# Side-chain requirements for a minibinder against a nuclear transport factor 2 family protein

This site on a bacterial nuclear transport factor 2 family protein mixes aromatic and aliphatic surface with acidic and basic side chains and exposed backbone. A binder has to cover the nonpolar patches while finding partners for the polar groups between them. The starting design, a 65-residue minibinder, meets the site with three strands and a C-terminal loop. All structures and effects on binding described here are computed, not measured.

Target sequence: MTVLFDDRSDDELLLIFEPMMENCLAGSNEIDHARHVRDFTDRLRNIVTRENLESQCADYQPRLGRFGKREFVCLFRRESSVAVVWRQFFTNSEDEFVNQANFVLVDGRVLIDHCLVC

Starting binder: MERKYTILVLFRFPSGRYDFRLYIVKESEIKNMTKRDIFEFYRKLLAKEGLTVLRVFVFEYENRN

Co-folded model of the target and the binder:
């Protein structure tokens, strides 16, 4: 149960989540692992290692460029988390991608427990 | 490898709670389907579970985290 999330409107939650996602994507664009995983849970940090991030960037950046704008699609409240979906663009593509993230509360801090552009 | 797409399905439970699902599909599975055809496919699929589909979106596929 996440009383903190339950007490806030969707707009209030997005004010918290948006800068976290912006930082996460900026970290990937810069190939800056510490910045990228700054707000990740330990579980997600163990999945997205420095080597993993570097490999991802080497693959997507020559093809798609950098992560660009995001357009909010929807927010879903779950028992212990909040999921957000954005329409994601890249600088060198006109295609639309899904950006999906799950936010959780750990020891009073909002963290990212899942993120995937798919 | 064959081109893929991400299908985002927004739906509602009988309780009124909203949620979503992502489906990764190959181009060959949808290339002859209109947007309406794709919507009706997922509407019927989720209806078997008692879920009401609200919207279906088609996106290009990537796999980045």
């Amino acid at each position: 149960m996440t009383v903190l999330f339950d007490d806030r409107s969707d707009d209030e939650l997005l004010l918290i989540f948006e800068p976290m996602m912006e930082n996460c994507l900026a970290g990937s664009n810069e190939i800056d692992h510490a910045r990228h995983v700054r707000d990740f849970t330990d579980r997600l940090r163990n999945i997205v290692t420095r080597e993993n991030l570097e490999s991802q960037c080497a693959d997507y950046q020559p093809r798609l460029g950098r992560f660009g704008k995001r357009e909010f699609v929807c927010l879903f409240r779950r028992e212990s988390s909040v999921a957000v979906v954005w329409r994601q663009f890249f600088t060198n593509s006109e295609d639309e991608f899904v950006n999906q993230a799950n936010f959780v509360l750990v020891d009073g801090r909002v963290l990212i427990d899942h993120c995937l552009v798919c | 490898m064959e081109r893929k797409y991400t299908i985002l399905v927004l739906f509602r439970f009988p309780s009124g709670r909203y949620d979503f699902r992502l489906y990764i599909v190959k181009e060959s599975e949808i290339k002859n389907m209109t947007k309406r055809d794709i919507f009706e496919f997922y509407r019927k699929l989720l209806a078997k579970e008692g879920l009401t589909v609200l919207r279906v979106f088609v996106f290009e596929y990537e796999n980045r985290n």

Each round makes one edit to the incumbent, the best binder so far.

## 1. D19V

Binder Asp19, on the second strand, forms a salt bridge with target Arg78. Compared with the incumbent, D19V is predicted to bind worse. The variant cannot be placed reliably on the target, so its contacts are unknown, but losing the charge pair is a plausible cause.

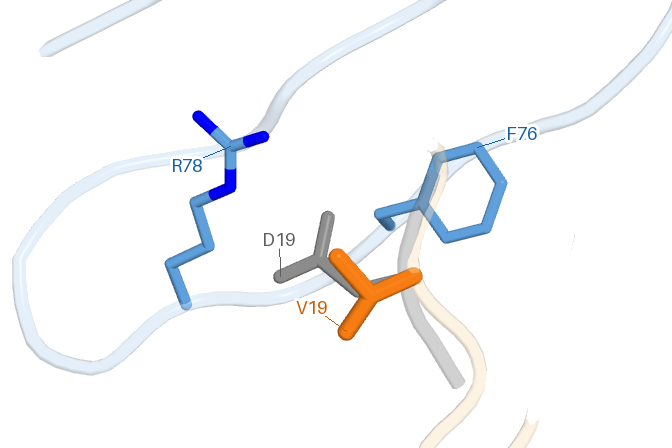
D19V laid onto the earlier design's pose near target Phe76 and Arg78, with the old side chain gray, the new one orange and target residues blue. The close-ups each come from a single predicted structure, whose polar contacts are dashed; the text follows the consensus of the predictions, so the two can differ.

## 2. N63M

Binder Asn63, in the terminal loop, makes a backbone hydrogen bond with target Val117. With N63M, predicted binding goes down. No dependable binding geometry emerges, and because methionine offers the same backbone groups, the original contact does not explain the decline.

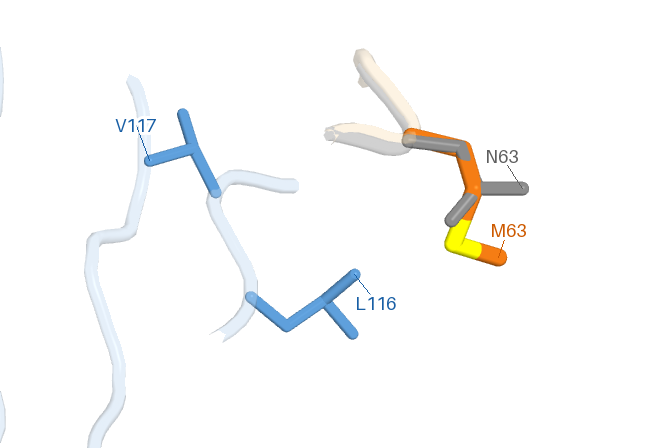
N63M beside target Leu116 and Val117.

## 3. E60R

Binder Glu60, on the third strand, pairs its backbone with target Glu96 and lies against Phe97 and the similarly charged Asp95. In the prediction, E60R seems to help binding, and it is carried forward. Arg60 keeps these contacts and forms a salt bridge with Asp95. Turning repulsion into attraction probably outweighs the contacts that binder Asn65 loses.

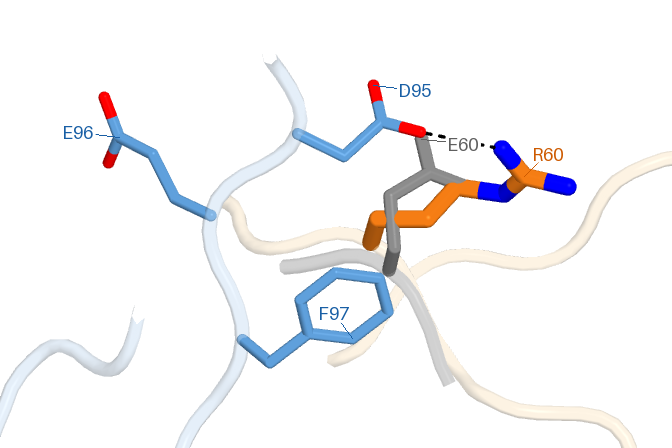
E60R with target Asp95, Glu96 and Phe97.

## 4. R64L

Binder Arg64, in the loop, forms a salt bridge with target Asp59 and rests on Tyr60, but lies near the target's positive Arg63. The R64L variant looks like a large improvement in modelled binding and becomes the incumbent. Leu64 nestles against target Tyr60 and Phe90, and the backbones of binder residues 63 and 64 bond to target Val117. Binder Thr6 and Asn65 gain hydrogen bonds to target Cys118 and His36, respectively. These aromatic surroundings apparently suit a nonpolar side chain better than a charge with conflicting neighbours.

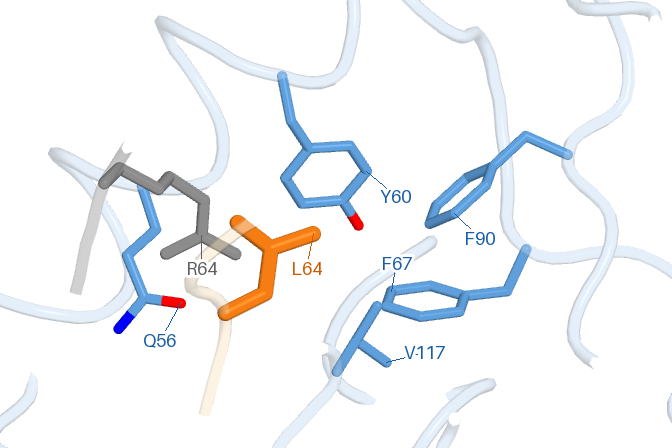
R64L, with the old binder laid onto the new pose, among target Gln56, Tyr60, Phe67, Phe90 and Val117.

## 5. R17W

Binder Arg17, on the second strand, only grazes target Arg77. Set against the incumbent, R17W has about equivalent predicted binding and is not retained. Tryptophan merely brushes target Arg77 and Glu79, probably burying too little surface to matter.

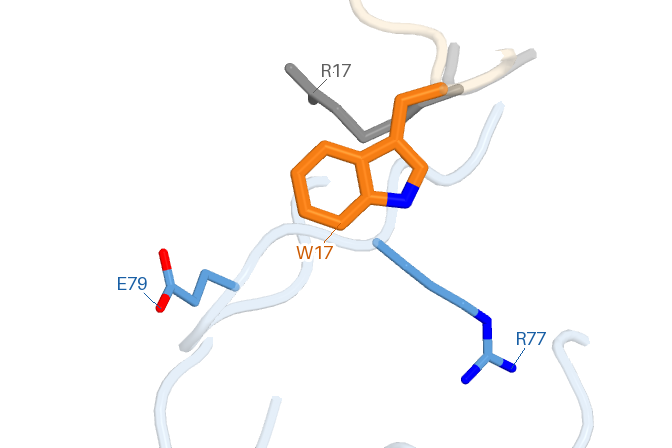
R17W near target Arg77 and Glu79.

## 6. R17L

Leucine now replaces binder Arg17, the marginal neighbour of target Arg77. With R17L, computed binding stays about level, and the incumbent stands. Leu17 makes no lasting target contact, again suggesting a peripheral position.

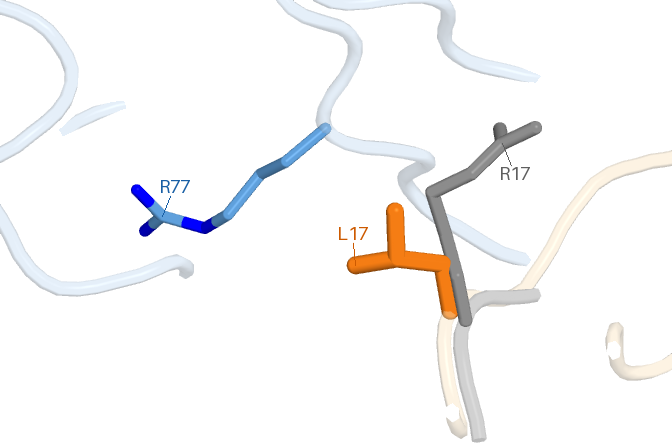
R17L near target Arg77.

## 7. F59N

Binder Phe59, on the third strand, lies across target Arg87, Glu96, Phe97 and Val98. By calculation, F59N seems to hurt binding severely. Asn59 reaches only Val98, a target residue that binder Thr6 no longer touches. The small amide likely cannot replace the ring's broad nonpolar surface.

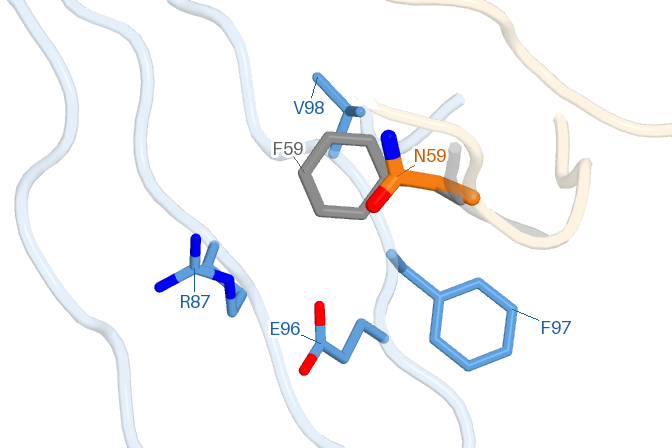
F59N with target Arg87, Glu96, Phe97 and Val98.

## 8. F20I

Binder Phe20, on the second strand, touches target Phe76, Val85 and Gln100. The F20I variant looks like a step backward in predicted binding. Ile20 loses Val85, and among other shifts binder Leu10 leaves target Phe76. Isoleucine branches close to the backbone and may disturb the neighbouring packing.

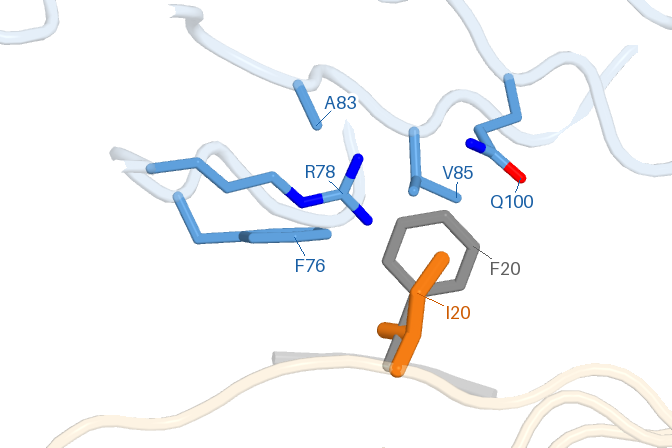
F20I among target Phe76, Arg78, Ala83, Val85 and Gln100.

## 9. L64I

Binder Leu64 contacts target Tyr60 and Phe90 and pairs its backbone with Val117. Against the incumbent, L64I is judged about equal in modelled binding, so leucine stays. Ile64 preserves these interactions and adds target Phe67, suggesting that nonpolar character matters more here than exact shape.

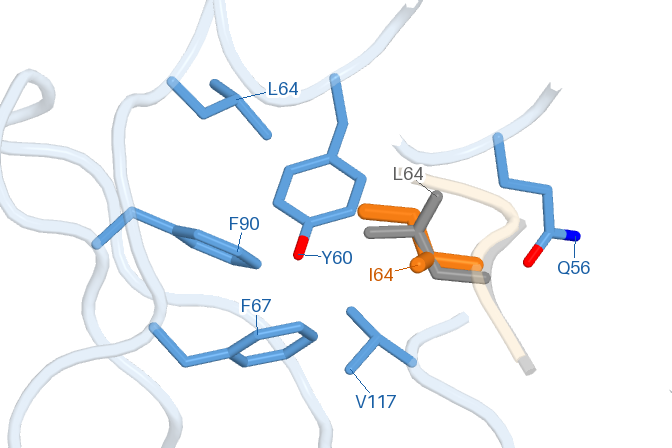
L64I among the target's Gln56, Tyr60, Leu64, Phe67, Phe90 and Val117.

## 10. F20S

Serine replaces binder Phe20, whose ring meets target Phe76, Val85 and Gln100. With F20S, predicted binding is essentially unchanged, and the incumbent remains. Ser20 touches only Phe76. Lost contacts at this position therefore cannot explain the isoleucine result, which may instead reflect an awkward shape.

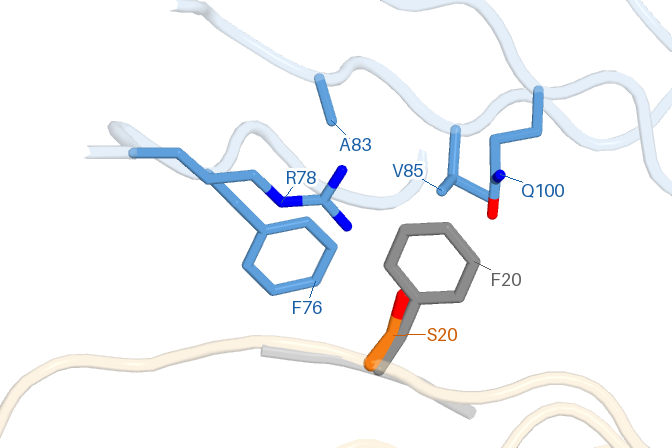
F20S among target Phe76, Arg78, Ala83, Val85 and Gln100.

## 11. L10I

Binder Leu10, on the first strand, rests against target Phe76. In the model, L10I seems to help binding, and it joins the incumbent. Ile10 has the same partner, while binder Leu22 gains contact with target Val98. Isoleucine's preference for strands may settle the sheet, although the contacts do not establish a cause.

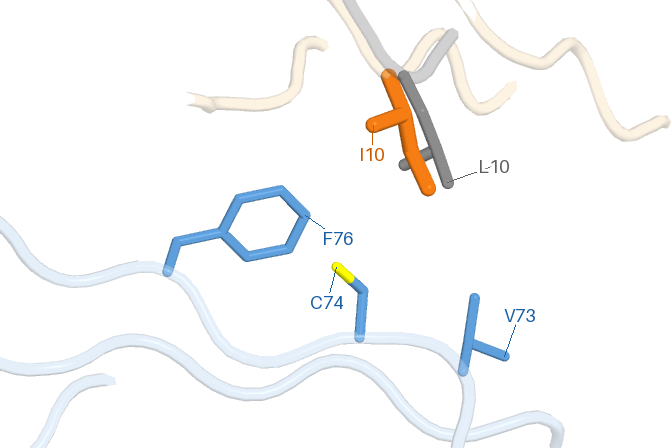
L10I beside target Val73, Cys74 and Phe76.

## 12. T6L

Binder Thr6, on the first strand, touches target Val98 and Cys118 and hydrogen-bonds to the latter's backbone. The T6L variant looks like a major setback for computed binding. Leu6 touches both residues but cannot make that bond, and binder Leu22 loses target Val98, Gln100 and Cys118. The missing hydroxyl and added bulk may both contribute.

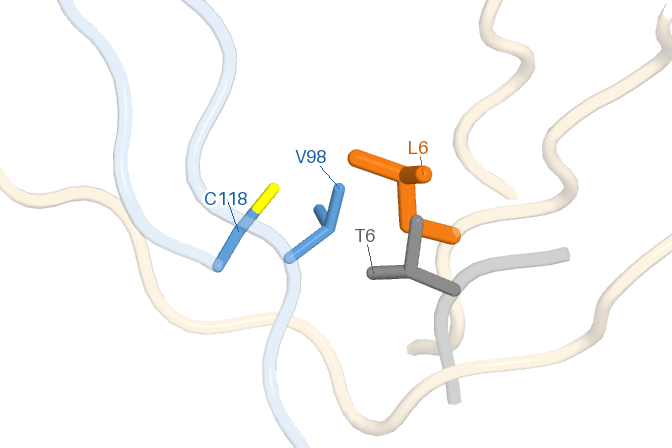
T6L with target Val98 and Cys118.

## 13. E62H

Binder Glu62, in the loop, forms a salt bridge with target Arg63 and lies against the target's Leu64 and Phe97. Relative to the incumbent, E62H is predicted to bind far worse. His62 keeps the packing but offers Arg63 only a hydrogen bond, and binder Thr6 disengages from target Cys118. A mostly neutral histidine is probably a poor substitute for the carboxylate.

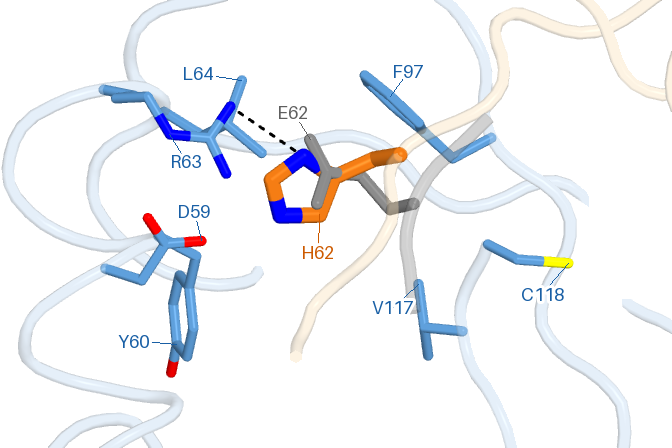
E62H with nearby target residues including Arg63, Leu64 and Phe97.

## 14. F59K

Lysine replaces binder Phe59, which spans target Arg87, Glu96, Phe97 and Val98. With F59K, expected binding falls sharply. Lys59 retains the last three partners and forms a salt bridge with Glu96, but brings positive charge near Arg87. As with asparagine, losing the ring is the likely cost, perhaps compounded here by repulsion.

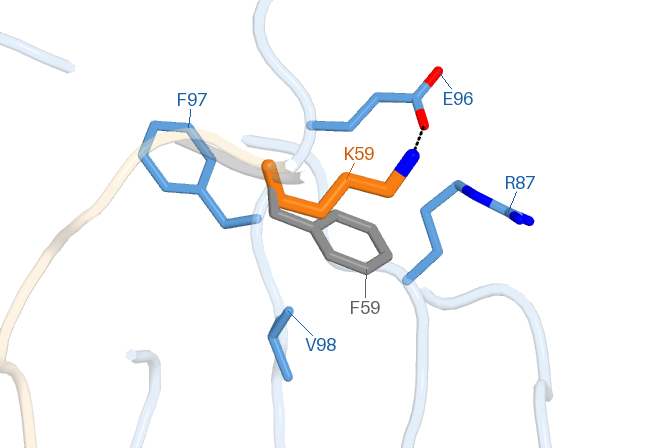
F59K with target Arg87, Glu96, Phe97 and Val98.

## 15. N65W

The binder's terminal Asn65 hydrogen-bonds to target His36 and Gln56 and touches Val48. As modelled, N65W seems to hurt binding. Trp65 spreads over target Leu25, His36, Gln56, Phe67, Cys115 and Val117, but the hydrogen bonds disappear, as does the one from binder Asn63 to target Val117. The added packing apparently does not repay these losses.

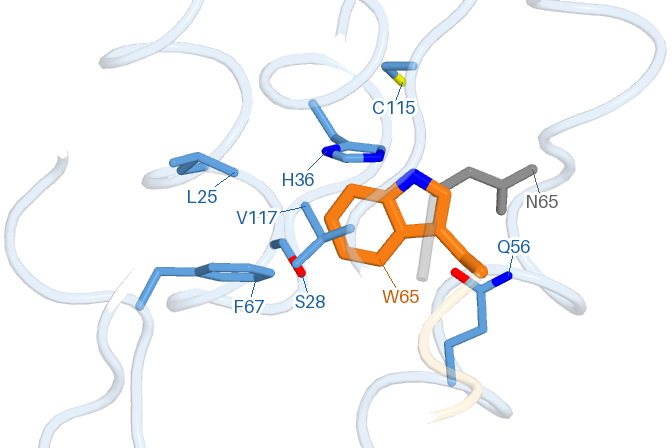
N65W among target Leu25, Ser28, His36, Gln56, Phe67, Cys115 and Val117.

## 16. N63W

Binder Asn63 engages target Val117 through its backbone. The N63W variant looks neutral for predicted binding and is not adopted. Trp63 keeps that bond and leans on target Leu116 and Cys118, perhaps offsetting binder Leu22's lost contacts with target Gln100 and Cys118. Why tryptophan is tolerated when methionine, in an earlier incumbent, is not remains unclear.

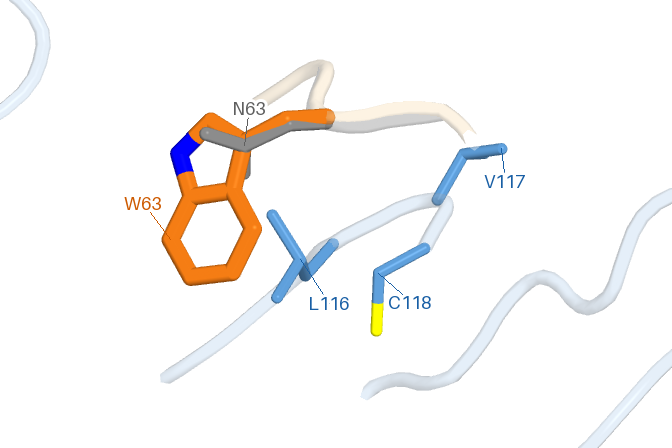
N63W beside target Leu116, Val117 and Cys118.

## 17. T6Y

Tyrosine replaces binder Thr6, which sits against target Val98 and Cys118 and bonds to the Cys118 backbone. Compared with the incumbent, T6Y is judged far worse in computed binding. Tyr6 adds target Leu116 but loses the hydrogen bond, and binder Phe20 and Leu22 shed contacts. As with leucine, a larger residue seems to sacrifice the bond and displace its neighbours.

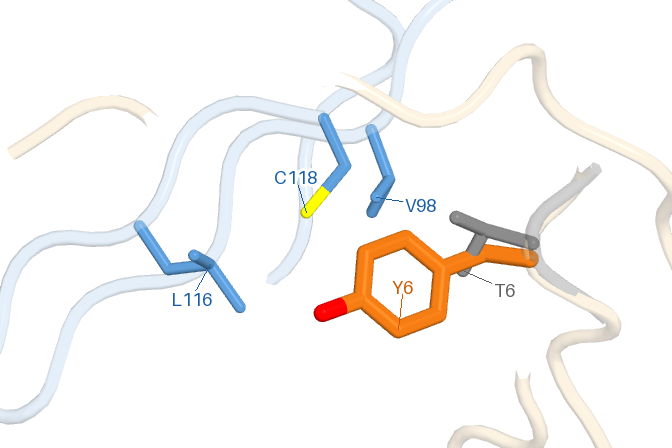
T6Y with target Val98, Leu116 and Cys118.

## What the target wants from a binder

The best design combines E60R, R64L and L10I and is predicted to bind far better than the start.

Final binder: MERKYTILVIFRFPSGRYDFRLYIVKESEIKNMTKRDIFEFYRKLLAKEGLTVLRVFVFRYENLN

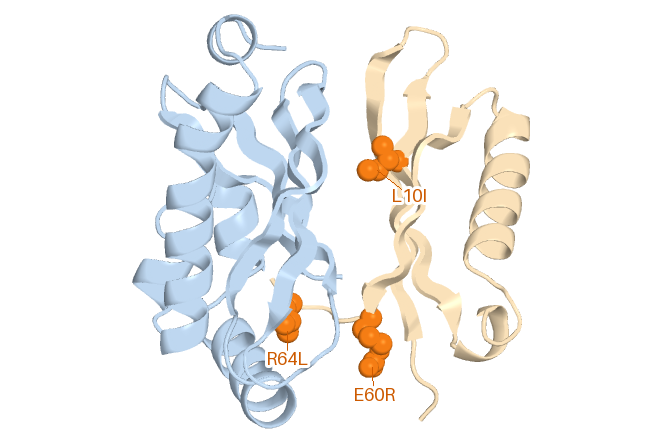
The final complex, with the target pale blue, the binder pale orange and side chains that differ from the start as orange spheres.

The predictions favor an interface carried by binder Phe59, whose ring covers the target around Phe97, and Thr6, whose compact side chain bonds to the target Cys118 backbone. They also favor leucine or isoleucine at binder position 64, against target Tyr60 and Phe90, and isoleucine over leucine at position 10, against target Phe76. Matched charges accompany this packing: binder Glu62 with target Arg63, binder Arg60 with target Asp95 and, less certainly, binder Asp19 with target Arg78.

On the binder, the predictions disfavor polar or charged replacements at position 59, bulk at 6, loss of the acid at 62, and trading the hydrogen bonds of Asn65 for a large ring. Position 17 appears permissive, whereas 20 and 63 tolerate some substitutions without following a simple size rule. At this site, extra contact surface is not expected to help when it costs an existing hydrogen bond.